Interface mutations in a minibinder against an EthD domain-containing protein

The starting design is an 89-residue helical minibinder that lies with its first two helices against a largely helical patch of an EthD domain-containing protein from Candidatus Schekmanbacteria. All structures and binding outcomes described here are computed, not measured.

Target: MLNIIVCYRLKPEVTNEEYEKYFKQEKYPLVMSFPSVNTFKLNRVMETLEGKGTADYVGVLEIESLASYQRDRETIEFQEFLSKWITFVEPSSINVSYVEEVRI

Starting design: MSARERFEKLMRHVVGRMFQFMSRLPNPEPYLDSPEKVHEPSEEGLNEQIDIMDDLIRQAREAGSEEREREAREIRAMLEELREIAAEM

Folding the sequences together gives this model.
Amino acid sequence: MLNIIVCYRLKPEVTNEEYEKYFKQEKYPLVMSFPSVNTFKLNRVMETLEGKGTADYVGVLEIESLASYQRDRETIEFQEFLSKWITFVEPSSINVSYVEEVRI
Amino acid sequence: MSARERFEKLMRHVVGRMFQFMSRLPNPEPYLDSPEKVHEPSEEGLNEQIDIMDDLIRQAREAGSEEREREAREIRAMLEELREIAAEM
Repeated sequence: MLNIIVCYRLKPEVTNEEYEKYFKQEKYPLVMSFPSVNTFKLNRVMETLEGKGTADYVGVLEIESLASYQRDRETIEFQEFLSKWITFVEPSSINVSYVEEVRI
Repeated sequence: MSARERFEKLMRHVVGRMFQFMSRLPNPEPYLDSPEKVHEPSEEGLNEQIDIMDDLIRQAREAGSEEREREAREIRAMLEELREIAAEM
């Protein structure tokens, strides 16, 4: 299974409630509209059990392929999405990884 | 469409494009806040961002990266367009 993992912190002035309203009303529908995206789940970090807490949220996208996802990222719609999204999150905290499940 | 509306539409495209470009630089840290500074229709602010792009164009040329240079020039051109629209406001 091929996924995109997105980790980030919110800007100090942005509350969880404010961000999750934006997520439900705008981010989720928009991200799901891109052809490469099959599923999108957002996880709120409730507590860092060990180590440094480096993220407030962890997003998980299941995608068709890296190539198709990268084509979506080049669209105007995706760039406009990014423009709004970075008003809520710390840009320096954003980490985006393309991952493959390690099967036993 | 008013100059303000035209600015805001192009600005959203440019900010997203700048963020993607700067996140992929070899040393992105100094530039990650630059895209957010494009939100205001300020001649001084837009001139500052254009100067940053000129520096990034020079860095791409010195590194021999034709792709990065092309991308930086495209972003610079969009910032110039934003500056022209802002002058109408």

From binder helix 1, R12, H13, V15 and R17 rest against target E80, I76, S83 and Q79, respectively. Binder F19 sits among nonpolar target side chains, Q20 forms hydrogen bonds, and R24 lies near target R73. From helix 2, L32 meets target S92 and E36 pairs with target K11. Each variant is made from, and compared with, the best design so far, called the working design. Mutations are always in the binder, and target residues are identified as such.

1. E36L. In helix 2, E36 forms a salt bridge with target K11 and lies against target I86. Predicted binding is essentially unchanged, and the mutation is not kept. The leucine contacts target I86 and T87, while binder H39 gains a hydrogen bond to the target S83 backbone and a contact with T87. These additions may offset the lost salt bridge.

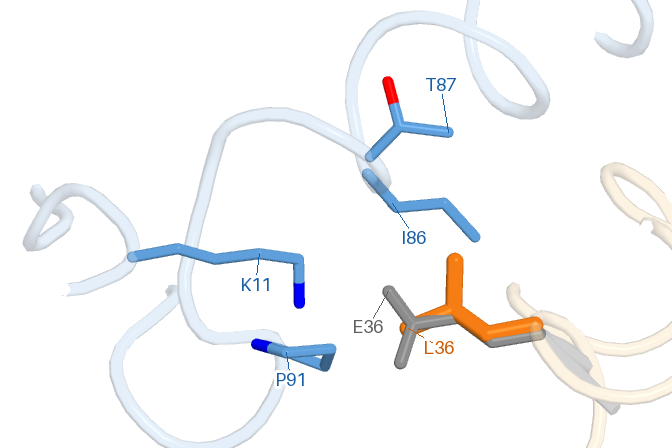
E36L beside target K11, I86, T87 and P91, with the old side chain gray, the new one orange and target residues blue. In every panel, a dashed line is a polar contact in that particular model; the text counts only contacts that most of the models share.

2. V15Y+F19L. In helix 1, V15 touches target S83, and F19 nestles against target I86, P91 and I94. The pair is predicted to impair binding severely and is discarded. No reliable complex is obtained. Tyrosine may be too large for position 15, or leucine too small to replace the ring at 19, but the two effects cannot be separated.

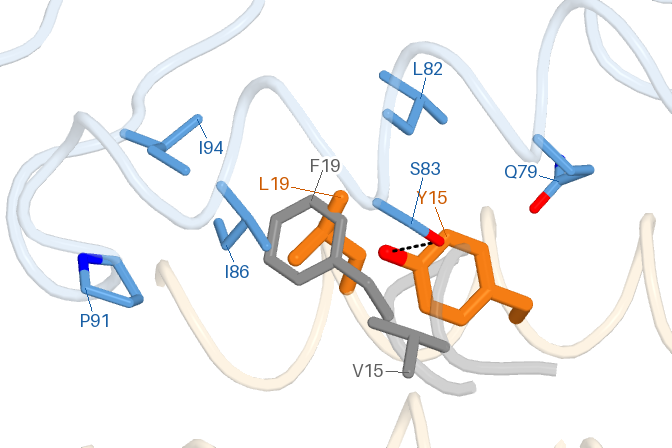
V15Y and F19L with target Q79, L82, S83, I86, P91 and I94.

3. P35V. P35, in helix 2, only grazes target I86. The change is predicted to be harmless, and the working design stays as it is. Valine makes the same marginal contact, while binder H39 picks up target T87 and binder E36 loses target I86. Position 35 seems too peripheral for this swap to matter.

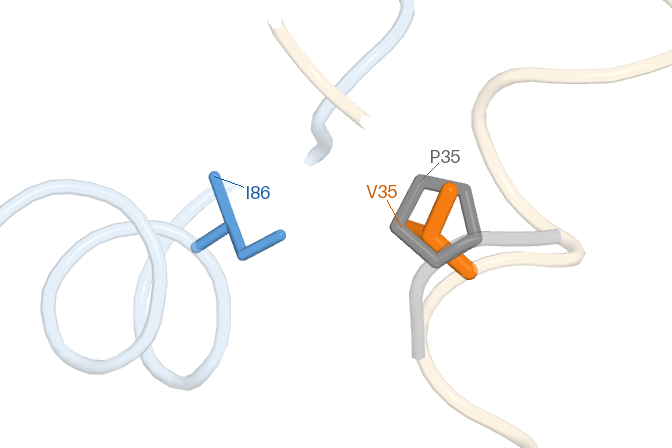
P35V next to target I86.

4. K9R+D54S+Q59A. K9 in helix 1 brushes target E80, whereas D54 and Q59 in helix 3 have no persistent target contact. The variant performs about as well as the working design in silico and is not adopted. Arginine keeps the charge and the faint contact, and the other two positions remain off the interface, which probably explains the indifference.

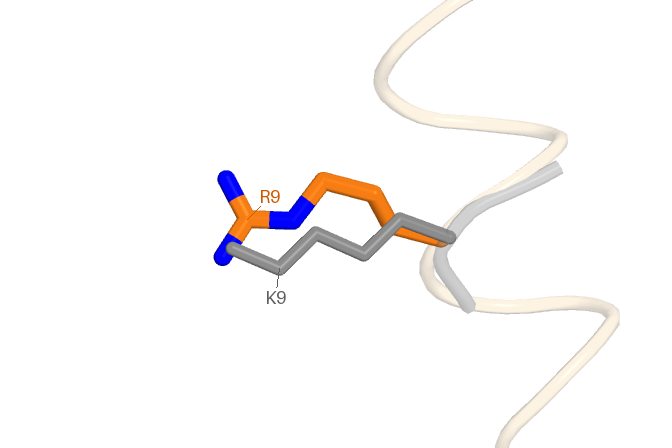
K9R, with no target residue near enough to be drawn.

5. H13M+D33W+E36Y. H13 lies against target I76 and Q79 and hydrogen bonds to the latter. D33 skims target P91, and E36 contacts target K11 and I86. Predicted binding is sharply reduced, so all three are dropped. The binder has no dependable placement. Because E36L gave up the salt bridge harmlessly, crowding by two new aromatic rings on helix 2 is a likelier cause, although H13M could contribute.

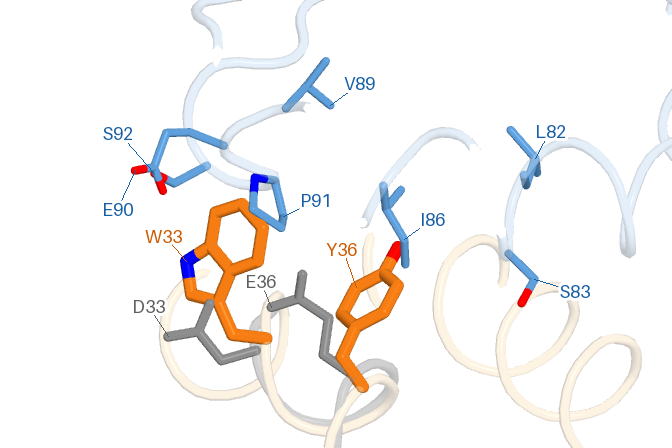
D33W and E36Y laid onto the earlier design's pose, with target L82, S83, I86, V89, E90, P91 and S92.

6. R17Q+Q20R+L32I. R17 leans on target Q79 and L32 on target S92. Q20 hydrogen bonds to target Q79 and the R73 backbone, and also touches target L82. This variant underperforms by a wide margin in silico and is set aside. Its binding mode is uncertain. Q20R is a plausible cause, since it puts a long, positive side chain beside target R73, but it is not tested alone.

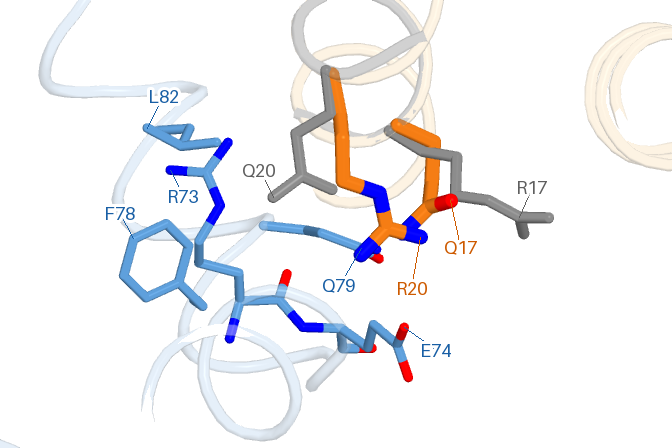
R17Q and Q20R superposed on the earlier design's pose, with target R73, E74, F78, Q79 and L82.

7. V15T+Q20I+H39Q. V15 rests on target S83, Q20 bonds to target R73 and Q79, and H39 in helix 2 just reaches target S83 and T87. Together the mutations are expected to hurt and are not retained. T15 keeps its contact and Q39 bonds to the target S83 backbone, but I20 lies against target R73 and L82 without hydrogen bonds. Binder F19 also trades target P91 for L82. The missing bonds at position 20 may account for the decline.

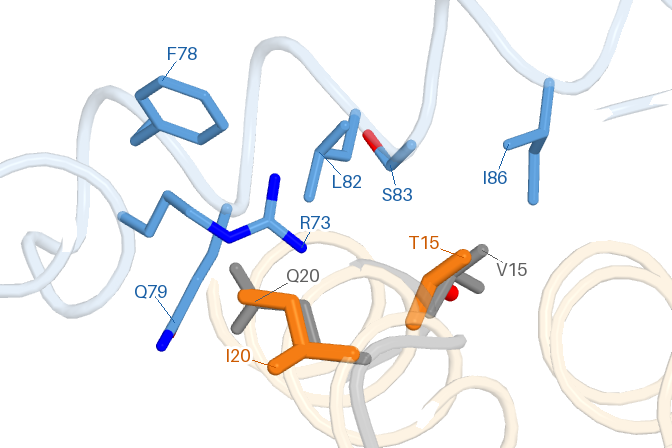
V15T and Q20I among target R73, F78, Q79, L82, S83 and I86.

8. E36K+H39N. E36 pairs with target K11 and touches I86, while H39 has only glancing contact with target S83 and T87. The combination is predicted to be very harmful and is abandoned. No credible docked arrangement emerges. Lysine at 36 would face another lysine, and such repulsion could cost more than simply removing the charge, though H39N may share responsibility.

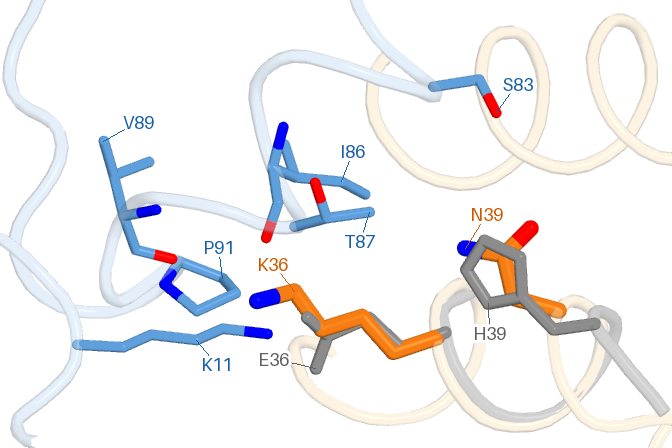
E36K and H39N placed on the earlier design's pose, with target K11, S83, I86, T87, V89 and P91.

9. Q20N. The glutamine links the target R73 backbone and Q79 through hydrogen bonds while resting on target L82. Predicted binding is reduced, and Q20 stays. Asparagine keeps the backbone bond and the L82 contact and adds a bond to target R73, but no longer reaches Q79. Binder E36 also slips off target I86. An amide one methylene shorter appears unable to span both partners.

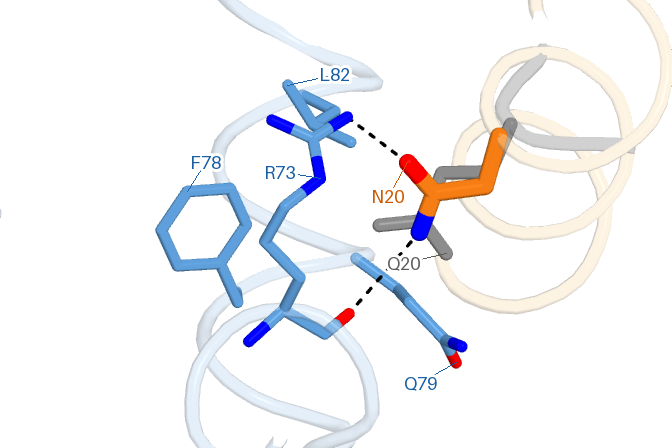
Q20N with target R73, F78, Q79 and L82.

10. M11Y+H39Q. M11 in helix 1 grazes target S83, and H39 grazes target S83 and T87. No appreciable change in binding is predicted, and neither mutation is kept. Neither new side chain holds a steady contact, while binder E36 gains one with target P91. The original contacts were probably too slight to be missed.

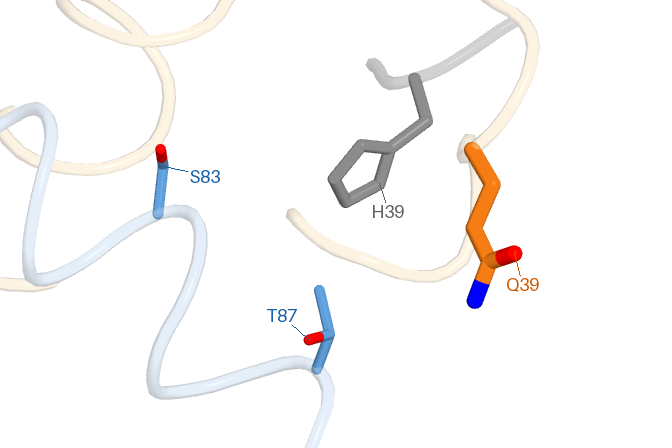
H39Q near target S83 and T87.

11. R12A+H13Y+H39K. R12 lies against target E80, H13 contacts target I76 and hydrogen bonds to Q79, and H39 skims target S83 and T87. Predicted binding stays about level, leaving the working design in place. A12 still touches target E80, and Y13 covers I76 and Q79 without the hydrogen bond. Binder K39 bonds to the target S83 backbone, and the binder R17 backbone bonds to target Q79. The arginine at 12 and the histidine at 13 thus seem replaceable, at least in this combination.

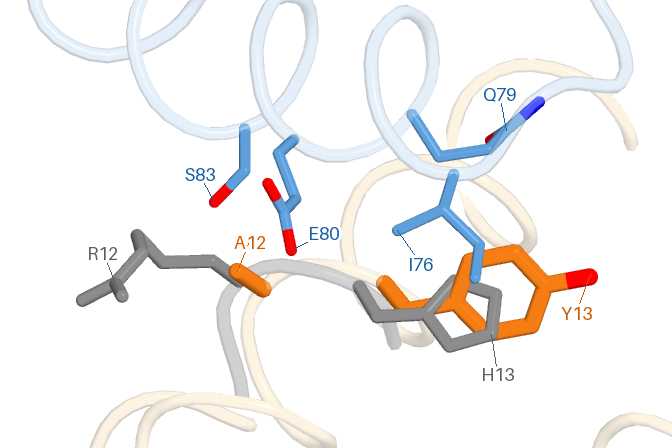
R12A and H13Y facing target I76, Q79, E80 and S83.

12. R12P. R12, within helix 1, rests on target E80 without a salt bridge. Predicted binding is greatly improved, and the variant becomes the working design. Proline keeps the contact with target E80. Binder H39 gains a hydrogen bond to the target S83 backbone, while H13 stops packing against target Q79 and E36 loses target I86. These shifts hardly explain so large a gain. Proline usually disrupts helices, and here it may bend helix 1 into a better fit.

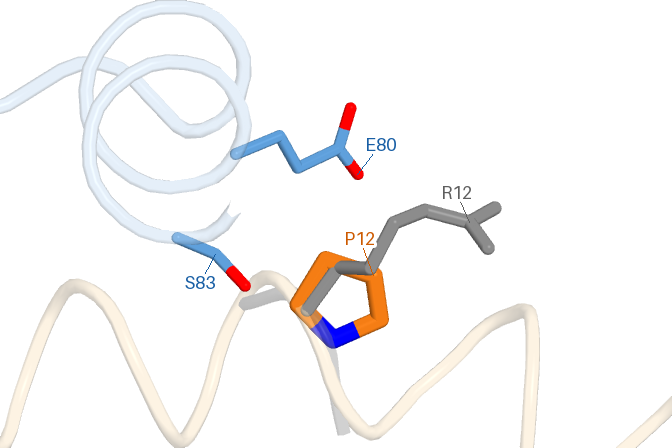
R12P beside target E80 and S83.

13. D33N. D33 in helix 2 lies at the fringe of target P91. Neutralizing it is predicted to be harmless, and the change is not carried forward. Asparagine is equally marginal, and binder H13 again packs against target Q79. With no charged partner in contact, the charge here probably matters little.

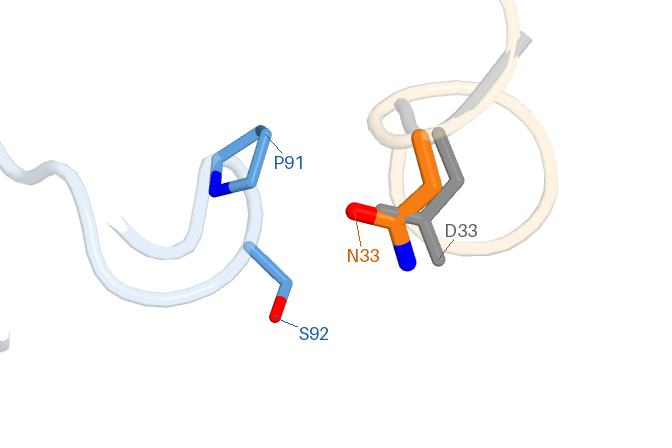
D33N near target P91 and S92.

14. D55E. D55 in helix 3 makes no lasting contact with the target. Predicted binding is unchanged, and D55 remains. Glutamate also stays clear of the interface, so a neutral result is unsurprising for this conservative swap.

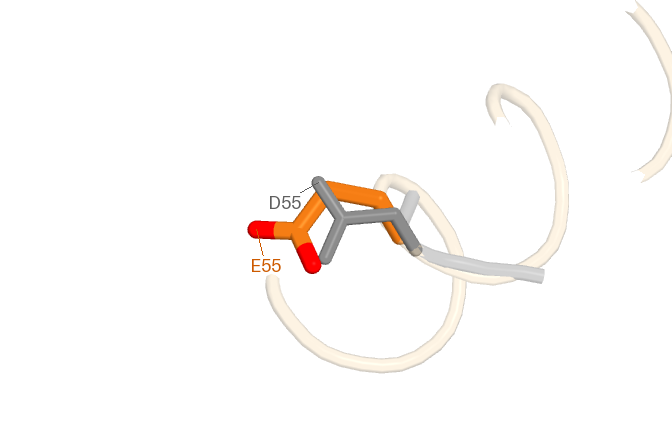
D55E, with no target residue within drawing range.

15. P12A. P12 sits against target E80. The alanine variant underperforms in silico, and proline is retained. A12 still touches target E80, and binder K9 gains a salt bridge to it. Binder H13 adds packing against target Q79, and V15 reaches target I86 as F19 loses it. Added contacts evidently do not ensure a better prediction. The result suggests that proline offers more than small size, perhaps a backbone shape that seats F19 well.

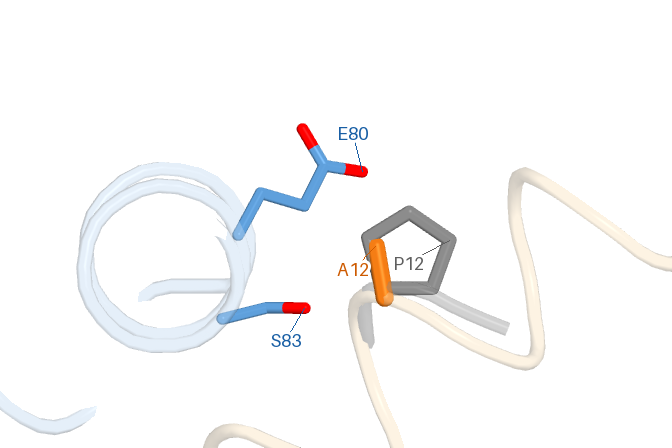
P12A with target E80 and S83.

16. R17I+L32Q+E36D. R17 leans on target Q79, L32 now covers target P91 and S92, and E36 pairs with target K11. The set is predicted to impair binding and is not kept. I17 preserves its contact, and D36 keeps the salt bridge while touching target I86. Binder V15 and H39 also reach target I86, and F19 reaches L82, but both Q32 and F19 lose target P91. Weaker nonpolar cover of that proline is a plausible reason, though no mutation is isolated.

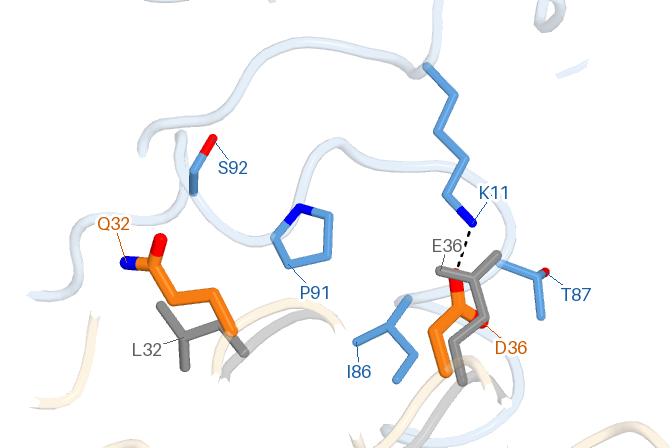
L32Q and E36D with target K11, I86, T87, P91 and S92.

17. F7Y+H13Y+L32I. F7 in helix 1 has no steady target contact, H13 touches target I76 and hydrogen bonds to Q79, and L32 covers target P91 and S92. This variant outperforms the working design in silico and replaces it. Y7 remains off the interface, I32 keeps both contacts, and Y13 lies across target I76 and Q79. The binder R17 backbone gains a hydrogen bond to target Q79. The broader ring at 13 may contribute, but H13Y also appeared in neutral variant 11, so the credit belongs to the set.

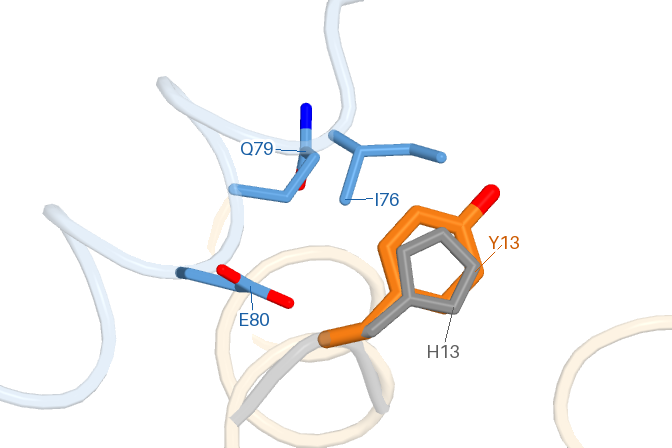
H13Y against target I76, Q79 and E80.

18. G16S+Q20H. G16 in helix 1 lightly touches target Q79, L82 and S83, while Q20 bonds to target Q79 and the R73 backbone and rests on L82. The pair is expected to hurt badly and is discarded. The complex cannot be modelled with confidence. There may be no room for a side chain at 16, or the rigid histidine ring may fail to reproduce the glutamine's bonds.

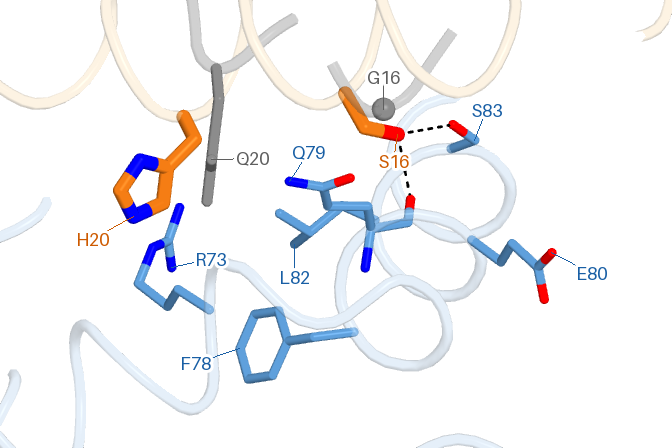
G16S and Q20H among target R73, F78, Q79, E80, L82 and S83.

19. Y13Q+R24E. Y13 lies across target I76 and Q79, and R24 in helix 1 sits close to the like-charged target R73. The mutations are predicted to improve binding, and both are kept. E24 forms a salt bridge with target R73. Q13 touches only target I76, and the binder R17 backbone loses its bond to target Q79. Turning repulsion into attraction is the likeliest explanation, although R24E is not tested separately.

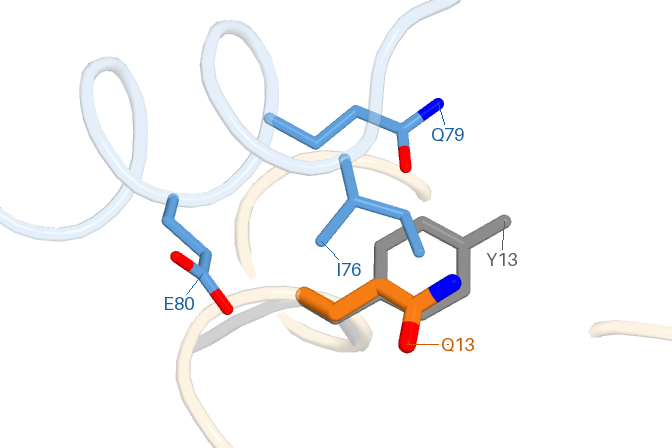
Y13Q with target I76, Q79 and E80.

Variant 19 is the best design overall. It differs from the start by F7Y+R12P+H13Q+R24E+L32I, its interface is modelled with confidence, and its predicted binding is greatly improved.

Final design: MSARERYEKLMPQVVGRMFQFMSELPNPEPYIDSPEKVHEPSEEGLNEQIDIMDDLIRQAREAGSEEREREAREIRAMLEELREIAAEM

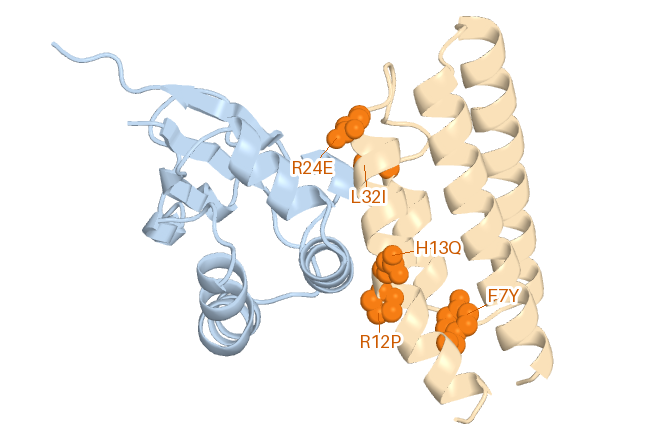
The whole final complex, with the target pale blue, the binder pale orange and side chains that differ from the start as orange spheres.

The predictions favor a binder whose first helix carries most of the interface. Single mutations support two choices directly: proline at 12, against target E80, and glutamine at 20, long enough to bridge target Q79 and the R73 backbone. Every variant that replaces Q20 has poorer predicted binding.

Combined mutations give less certain support to the rest. The predictions favor an acidic residue at 24 opposite target R73, phenylalanine at 19 against target I86, P91 and I94, and a branched nonpolar residue at 32 over target P91 and S92. They also favor keeping the compact V15 and G16 near target S83. Position 13, beside target I76, accepts histidine, tyrosine or glutamine, and position 36 accepts either glutamate paired with target K11 or leucine against target I86 and T87. The changes tried at 9, 11, 35 and in helix 3 make little predicted difference.

The features to avoid, on these predictions, are positive charge facing target K11 or R73, a shorter or nonpolar residue at 20, added bulk at 15 or 16, large aromatic rings together at 33 and 36, and loss of nonpolar cover on target P91.